# Substitutions in an antibody Fv against the KaiA C-terminal domain

Target, the C-terminal domain of the Synechocystis circadian clock protein KaiA: KPSHFYRNFSPQEKQEYLEDLSSQYREIILSYFSDEGTVNDLLDQFVNQAFFADLAISQILEIHMELMDEFSQHLKLEGRSEEVLLDYRLVLIDILAHLGEMYRRSIPR

Starting Fv: VH: EVQLVESGGGLVQPGRSLRLSCAASGFSFRLRSMNWVRQAPGKGLEWVSGISAFEGETSYADSVQGRFTISRDNGKNSLYLQMNSLRAEDTALYFCAKGLGVNVPNSGWDVWGQGTMVTVSS VL: QSELTQPRSVSGSPGQSVTISCTGSSSKLGDGYYVHWYQQHPGKAPKLLISGNNRRPSGVPDRFSGSKSGNTASLTISGLQAEDEADYYCQSTNKDSPDSVFGTGTDVTVL

Computed backbone of the complex, before any changes:
Amino acid sequence: KPSHFYRNFSPQEKQEYLEDLSSQYREIILSYFSDEGTVNDLLDQFVNQAFFADLAISQILEIHMELMDEFSQHLKLEGRSEEVLLDYRLVLIDILAHLGEMYRRSIPR
Amino acid sequence: EVQLVESGGGLVQPGRSLRLSCAASGFSFRLRSMNWVRQAPGKGLEWVSGISAFEGETSYADSVQGRFTISRDNGKNSLYLQMNSLRAEDTALYFCAKGLGVNVPNSGWDVWGQGTMVTVSS
Amino acid sequence: QSELTQPRSVSGSPGQSVTISCTGSSSKLGDGYYVHWYQQHPGKAPKLLISGNNRRPSGVPDRFSGSKSGNTASLTISGLQAEDEADYYCQSTNKDSPDSVFGTGTDVTVL
């Protein structure tokens, strides 16, 4: 179903898809270390959308880095430590691990 | 501007058929799940049917299974509901609604039309 | 039909908080499901207030909050305003399919 792959979306569709994923990624970051307990559902949703669209891993890294740049600017303006940005790399690792497991399970046995 | 416009409602006799349409604009239609929801006069919301993004996996409420068929035409940005064997209890205002997430069947529905009225009466 | 139960009505004075419950079986509100909340003013289409148990879409005031624990979801409206007088519906969606069910609805009155 190549039409379902991100690389085959129209420019408008790509924009909407990336905006939605970026919004989800932001919510994952903000929730990851909180007491709310909903982050696994957000992770699953993000990973499923990326996997079934065959989204390049480099695009996920770009989403992460763009958000870290944004958070860095906000933290600087508020006079707060940027050390938390290092912890957010754990979120990226978790997402990549979930994706890797999905690819592993998709290999015929 | 994101917009959904329903049409095709009307007054019909029991046992007859109607086809509802929902014209979509302002967003990438084929990437979104779409749903029909109905509301009988003075009553609550009742989900009728849903269809996922792209070529669309369909699902139906028990009350309409076997009588109603949801479909989409991604080339025309249009959602349809074919309603056969209509009953008095199908009388309601029918809304179409778009899923919030791109290719996510389980998100809330952020844009709704204003509805088209279906009245099933002798 | 609806398998999600909500109180028929709740009321509060301006500035107070009200909470609307939404309960159902584990097959409709358990771990495999998300809960969403909608506001509906008379004669209008529903408006999405909360998606995915606790996410506020852009443009929804932060006085609206949602939570889900076990087979119960809750919508809290803090700082109640006259414009919040409306019907409110919970909805559950299956994480893996387009299946959905709405709650019975709650009439919120601002005293």

The site was largely helical. It combined acidic KaiA residues (Glu13, Glu16, Asp20, Glu27, Asp41) with glutamines and the rings of His4, Phe9, Tyr17 and Phe52. Numbering is sequential along each chain and follows no antibody scheme. All structures and binding outcomes here come from computation rather than experiment.

## Heavy-chain S28N

The prediction for S28N was that binding went down. In CDR-H1, Ser28 had packed against KaiA Glu13 and hydrogen-bonded to Glu16 through both backbone and side chain. Asparagine only grazed these residues, and the pose shifted.

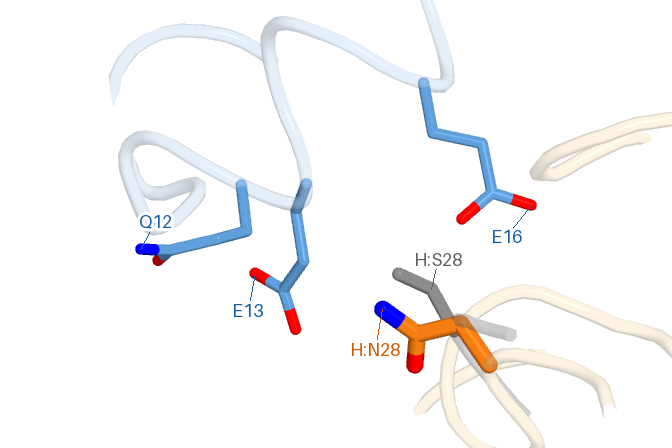
Heavy-chain S28N near KaiA Glu13 and Glu16, with the old side chain gray, the new one orange and target residues blue. Each close-up shows one of several predicted models, with close polar atoms joined by dashes; the text counts only contacts that most of the models share.

## Heavy-chain G101R

The modelled interaction gained strength with G101R, and this variant became the template. Gly101 in CDR-H3 had scarcely reached KaiA Asp20. Arginine formed salt bridges with Asp20 and Glu27, hydrogen-bonded to Ser23 and packed against Gln24. Its length and positive charge probably suited this acidic patch.

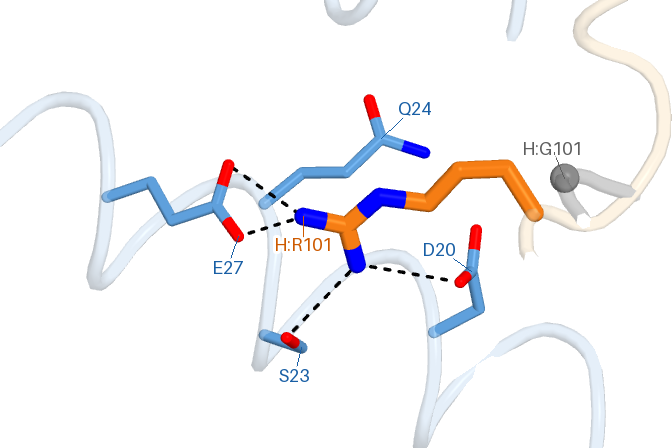
Heavy-chain G101R with KaiA Asp20, Ser23, Gln24 and Glu27.

## Heavy-chain S28N with Arg101

On the new template, S28N was predicted to be neutral for binding. This time asparagine kept the hydrogen bonds to KaiA Glu16 and also bonded to the Gln12 backbone, which may explain why it was tolerated. It was not carried forward.

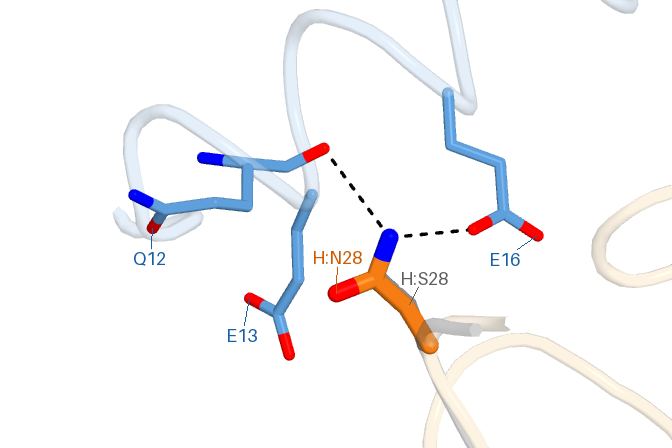
Heavy-chain S28N with KaiA Gln12, Glu13 and Glu16.

## Heavy-chain R101Y

Swapped into the template, R101Y did not appreciably alter predicted binding. Tyrosine still lay against KaiA Asp20 and Gln24 but gave up the salt bridges and the Ser23 bond. A new salt bridge from heavy-chain Arg32 to Asp20 may have compensated. The template kept Arg101.

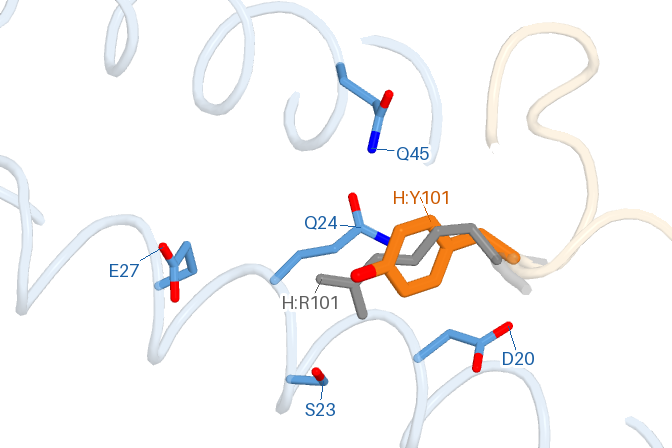
Heavy-chain R101Y with KaiA Asp20, Gln24 and Glu27.

## Heavy-chain F54L

F54L was a loss for predicted binding. Phe54 in CDR-H2 had rested against KaiA His4 and Phe9, whereas leucine reached only His4. A flat aromatic ring probably spanned this pair better than a smaller, branched side chain.

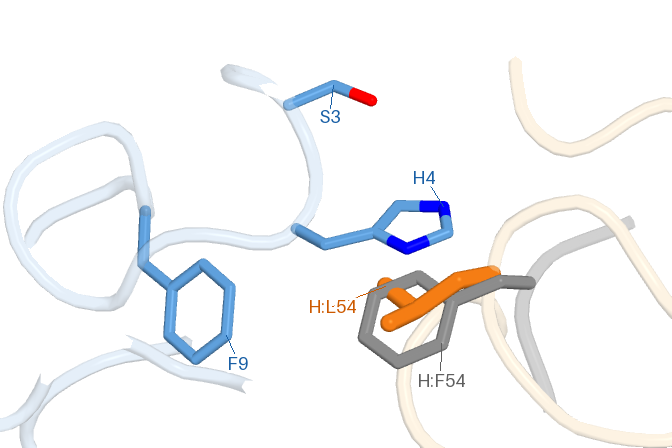
Heavy-chain F54L with KaiA His4 and Phe9.

## Light-chain Y34V/N54Q/R55V

The computed consequence of Y34V/N54Q/R55V was preserved binding, and the template stayed unchanged. Light-chain Tyr34 (CDR-L1) and Asn54 (CDR-L2) had made only marginal contact in this template, so there was perhaps little to lose. Val55 packed against KaiA Glu27 as arginine had, although heavy-chain Arg101 lost its salt bridge there.

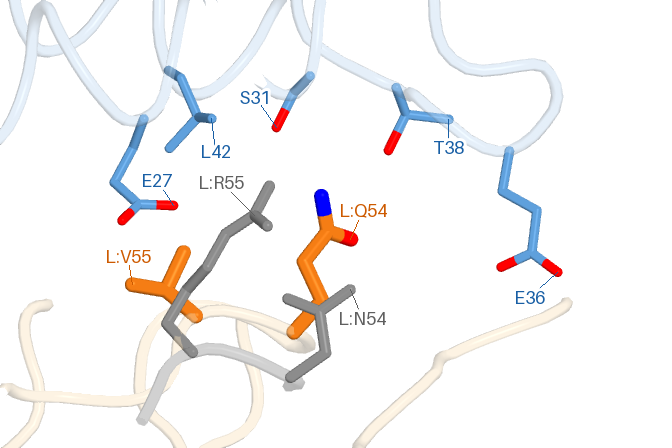
Light-chain R55V and N54Q with KaiA Glu27, Ser31 and Glu36.

## Heavy-chain F27N/R101N/V104Y

For F27N/R101N/V104Y, predicted binding was down. Heavy-chain Asn27 gained a hydrogen bond to KaiA Gln12, and Tyr104 kept the packing against KaiA Gln45. At position 101, arginine's network shrank to a hydrogen bond with KaiA Asp20. That loss was a plausible cause, but no substitution was isolated.

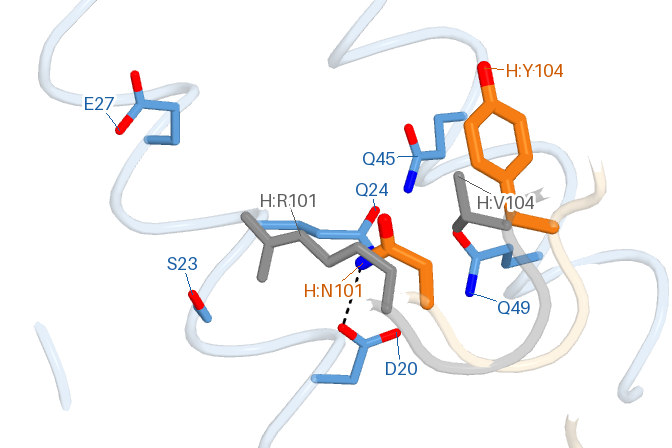
Heavy-chain R101N and V104Y with KaiA Asp20, Glu27 and Gln45.

## Heavy-chain V104S

The V104S variant gained slightly in modelled strength and became the template. Serine at this CDR-H3 position gave up valine's packing against KaiA Gln45 and made no stable contact itself. Heavy-chain Leu31 and Asn103 newly engaged KaiA Tyr17, so the benefit may have been indirect.

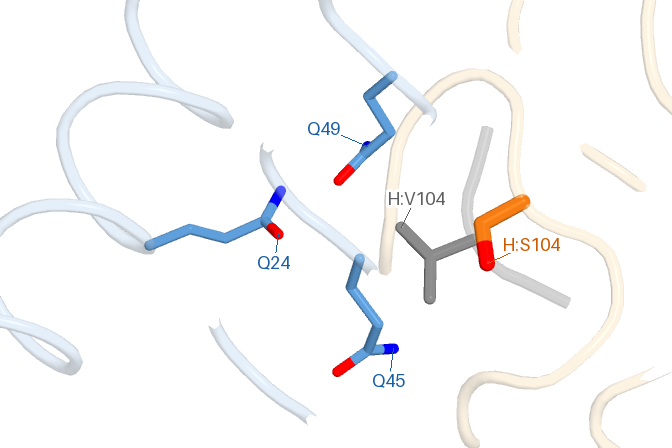
Heavy-chain V104S with KaiA Gln24, Gln45 and Gln49.

## Heavy-chain F54Y

F54Y was predicted to be slightly detrimental. Like leucine, tyrosine kept contact with KaiA His4 but lost Phe9, and heavy-chain Arg101 and Val102 lost polar bonds to KaiA Asp20. Aromaticity alone appeared insufficient, perhaps because the added hydroxyl changed how the ring sat.

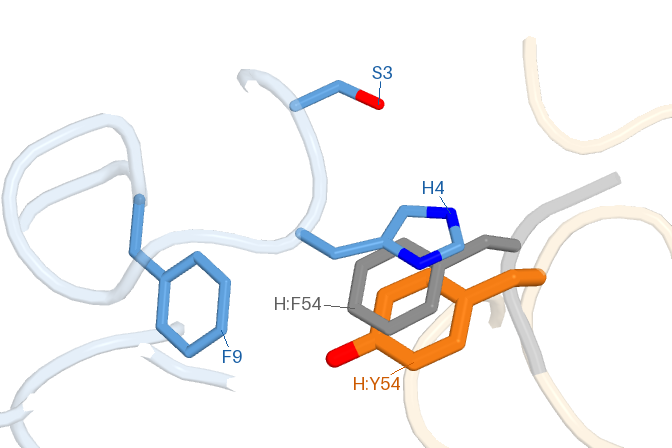
Heavy-chain F54Y with KaiA His4 and Phe9.

## Heavy-chain S28T

Placed in the template, S28T slightly impaired computed binding. Threonine, which also carries a hydroxyl, reproduced serine's contacts with KaiA Glu13 and Glu16. Heavy-chain Arg30 lost its packing against Glu13, but hydrogen bonds formed elsewhere, so the contacts did not clearly explain the decline.

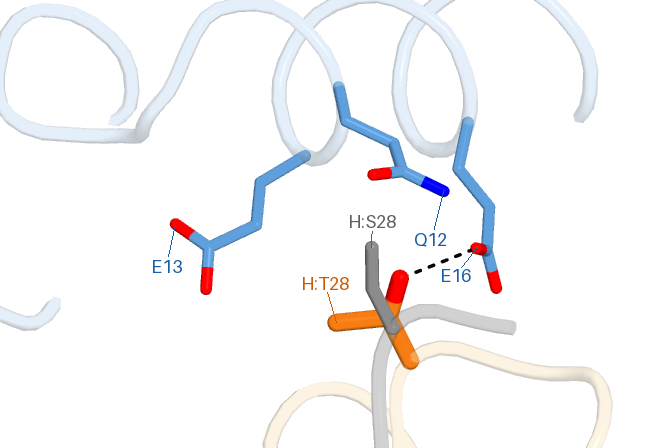
Heavy-chain S28T with KaiA Glu13 and Glu16.

## Heavy-chain L100A/R101L with light-chain D99I

L100A/R101L with D99I was a predicted loss for binding. Heavy-chain Leu101 packed against KaiA Tyr17 and Asp20 but could not form arginine's salt bridges. Neither heavy-chain Ala100 nor light-chain Ile99 held a target contact. The missing charge may have mattered, although the joint change left this unresolved.

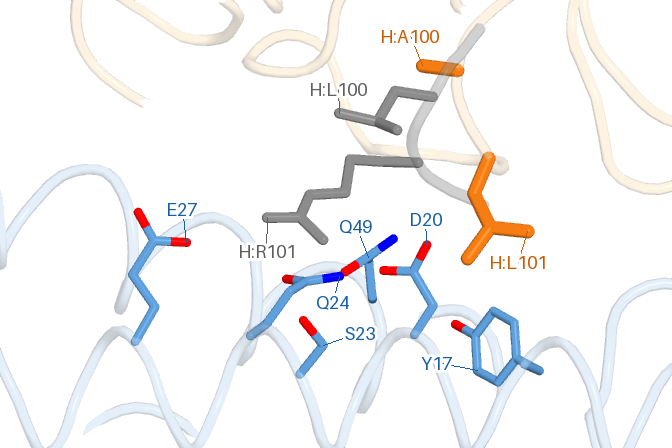
Heavy-chain R101L and L100A with KaiA Tyr17, Asp20 and Glu27.

## Heavy-chain F29V/R32Y/S107N

F29V/R32Y/S107N resulted in strengthened binding in the model and became the template. In CDR-H1, position 29 stayed out of contact, and Tyr32 gave up arginine's salt bridge with KaiA Glu16. In CDR-H3, Asn107 added a hydrogen bond to KaiA Gln45. Heavy-chain Phe54 also extended its packing to KaiA Tyr17 and Phe52. The gain could not be assigned to any one substitution.

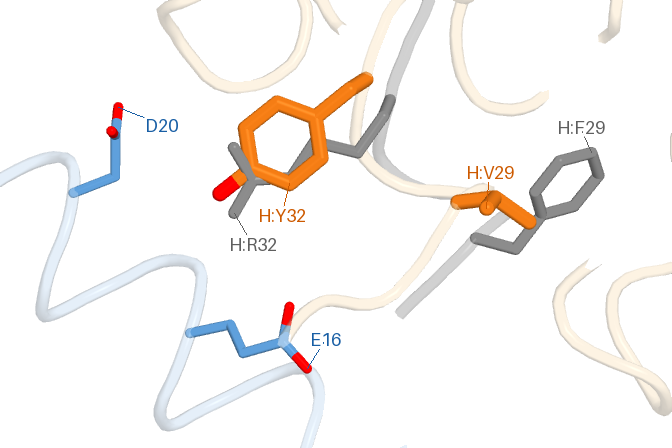
Heavy-chain R32Y and F29V with KaiA Glu16 and Asp20.

## Heavy-chain R101Y with Tyr32

The prediction for R101Y on this template was that binding fell. Tyrosine packed along KaiA Asp20, Gln24 and Glu27 and hydrogen-bonded to Glu27, but the salt bridges were gone. Heavy-chain Arg32 was no longer available to pair with Asp20, which may explain why a previously neutral substitution now carried a cost.

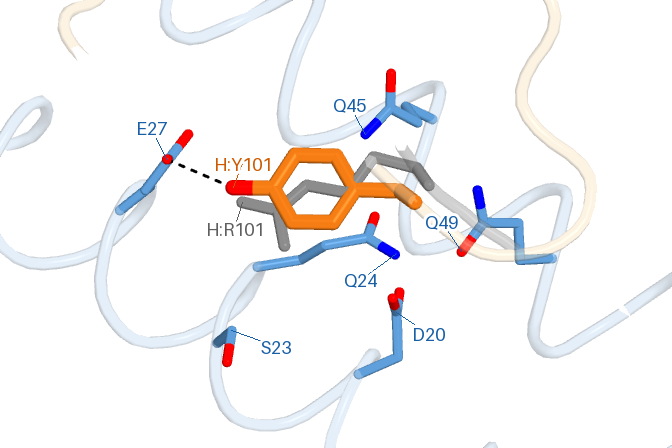
Heavy-chain R101Y with KaiA Asp20, Gln24 and Glu27.

## Light-chain R55V

The modelled interaction lost a little strength with R55V. Here light-chain Arg55 had formed a salt bridge with KaiA Glu27 and leaned on Leu42, and valine kept neither contact. That bridge had been absent from the earlier template, which tolerated R55V within a triple substitution.

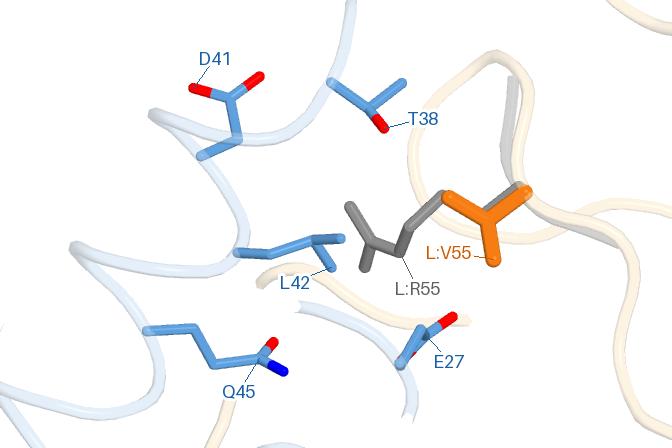
Light-chain R55V with KaiA Glu27, Thr38 and Leu42.

## Heavy-chain S28K

S28K was predicted to be strongly detrimental. Lysine lay against KaiA Gln12 and Glu13 and kept the backbone bond to Glu16, but lost the side-chain bond and formed no salt bridge. It was perhaps too long to use the nearby acids. Heavy-chain Phe54 also lost contact with KaiA Tyr17.

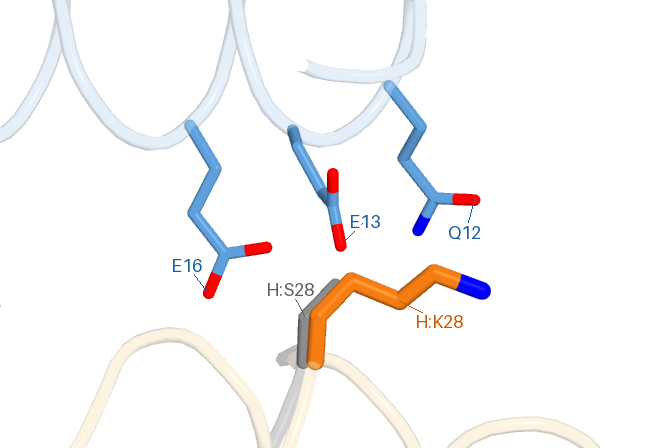
Heavy-chain S28K with KaiA Gln12, Glu13 and Glu16.

## Heavy-chain V102L

Introduced into the template, V102L impaired predicted binding. Leucine retained this CDR-H3 position's packing against KaiA Tyr17 and Asp20 and its backbone bonds to Asp20 and Gln49. Heavy-chain Phe54 lost contact with Tyr17, possibly because of the added bulk, but leucine's own contacts did not explain the result.

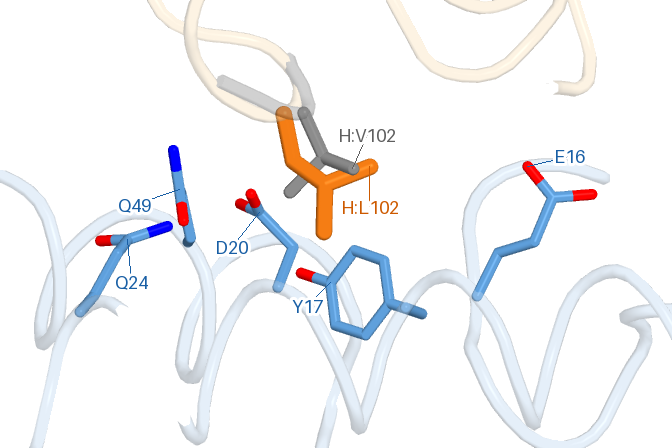
Heavy-chain V102L with KaiA Tyr17, Asp20 and Gln49.

## Heavy-chain S28T with Tyr32

On this template, S28T was computed to be binding-neutral and was not adopted. Threonine preserved the hydrogen bonds to KaiA Glu16 and also bonded to Gln12. Across position 28, variants that kept the side-chain bond to Glu16 fared no more than slightly worse, which suggested that this bond mattered.

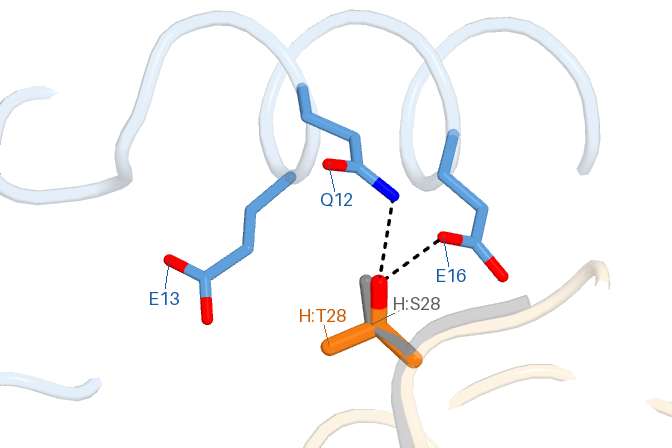
Heavy-chain S28T with KaiA Gln12 and Glu16.

## Heavy-chain Y32H

The expected consequence of Y32H was weakened binding. Tyrosine had only brushed KaiA Glu16 and Asp20, and histidine made no lasting contact. Heavy-chain Phe54 lost KaiA Tyr17 and Phe52, and heavy-chain Asn103 also lost Phe52. Tyr32 may therefore have helped position the neighbouring loops.

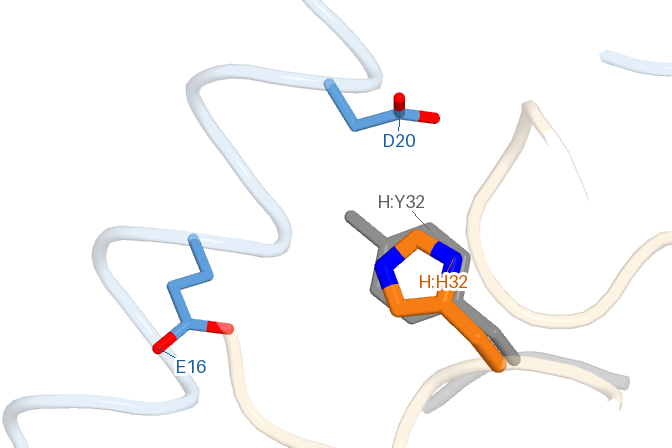
Heavy-chain Y32H with KaiA Glu16 and Asp20.

## Heavy-chain F29V/R32Y/G101R/V104S/S107N

The best design carried these substitutions with an unchanged light chain. It was predicted to bind far better than the starting Fv, and its interface was modelled with confidence.

Final Fv: VH: EVQLVESGGGLVQPGRSLRLSCAASGFSVRLYSMNWVRQAPGKGLEWVSGISAFEGETSYADSVQGRFTISRDNGKNSLYLQMNSLRAEDTALYFCAKGLRVNSPNNGWDVWGQGTMVTVSS VL: QSELTQPRSVSGSPGQSVTISCTGSSSKLGDGYYVHWYQQHPGKAPKLLISGNNRRPSGVPDRFSGSKSGNTASLTISGLQAEDEADYYCQSTNKDSPDSVFGTGTDVTVL

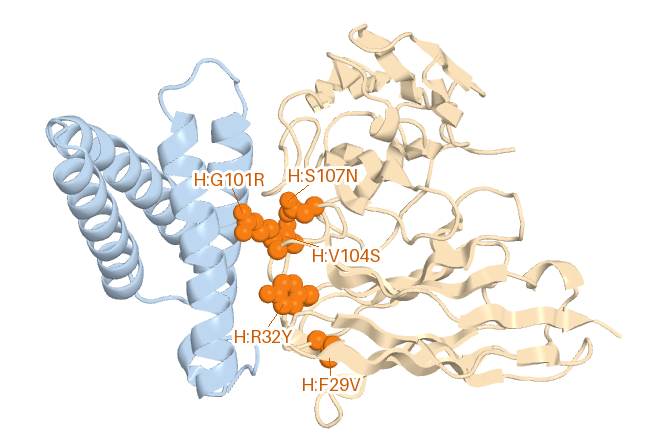
The final complex, with KaiA pale blue, the Fv pale orange and side chains that differ from the start as orange spheres.

## What the predictions favored

The predictions favored a long, positive side chain at heavy-chain position 101, where arginine bridged KaiA Asp20 and Glu27, with lesser support from light-chain Arg55. Against the aromatic patch of KaiA, they favored phenylalanine at heavy-chain position 54 and a compact valine at 102. Heavy-chain position 28 suited a small hydrogen-bond donor facing KaiA Glu16, and nothing tried surpassed serine. Heavy-chain Tyr32 was preferred to histidine despite little direct contact, and the polar heavy-chain Ser104 and Asn107 bonded to KaiA Gln45 in the final model.

Heavy-chain substitutions to avoid, according to the predictions, were lysine at 28, leucine at 54 or 102 and, more mildly, tyrosine at 54. Removing the charge at 101 was tolerated only when another arginine took over KaiA Asp20. On this acidic surface, positive charge appeared to help where it could actually pair with a carboxylate.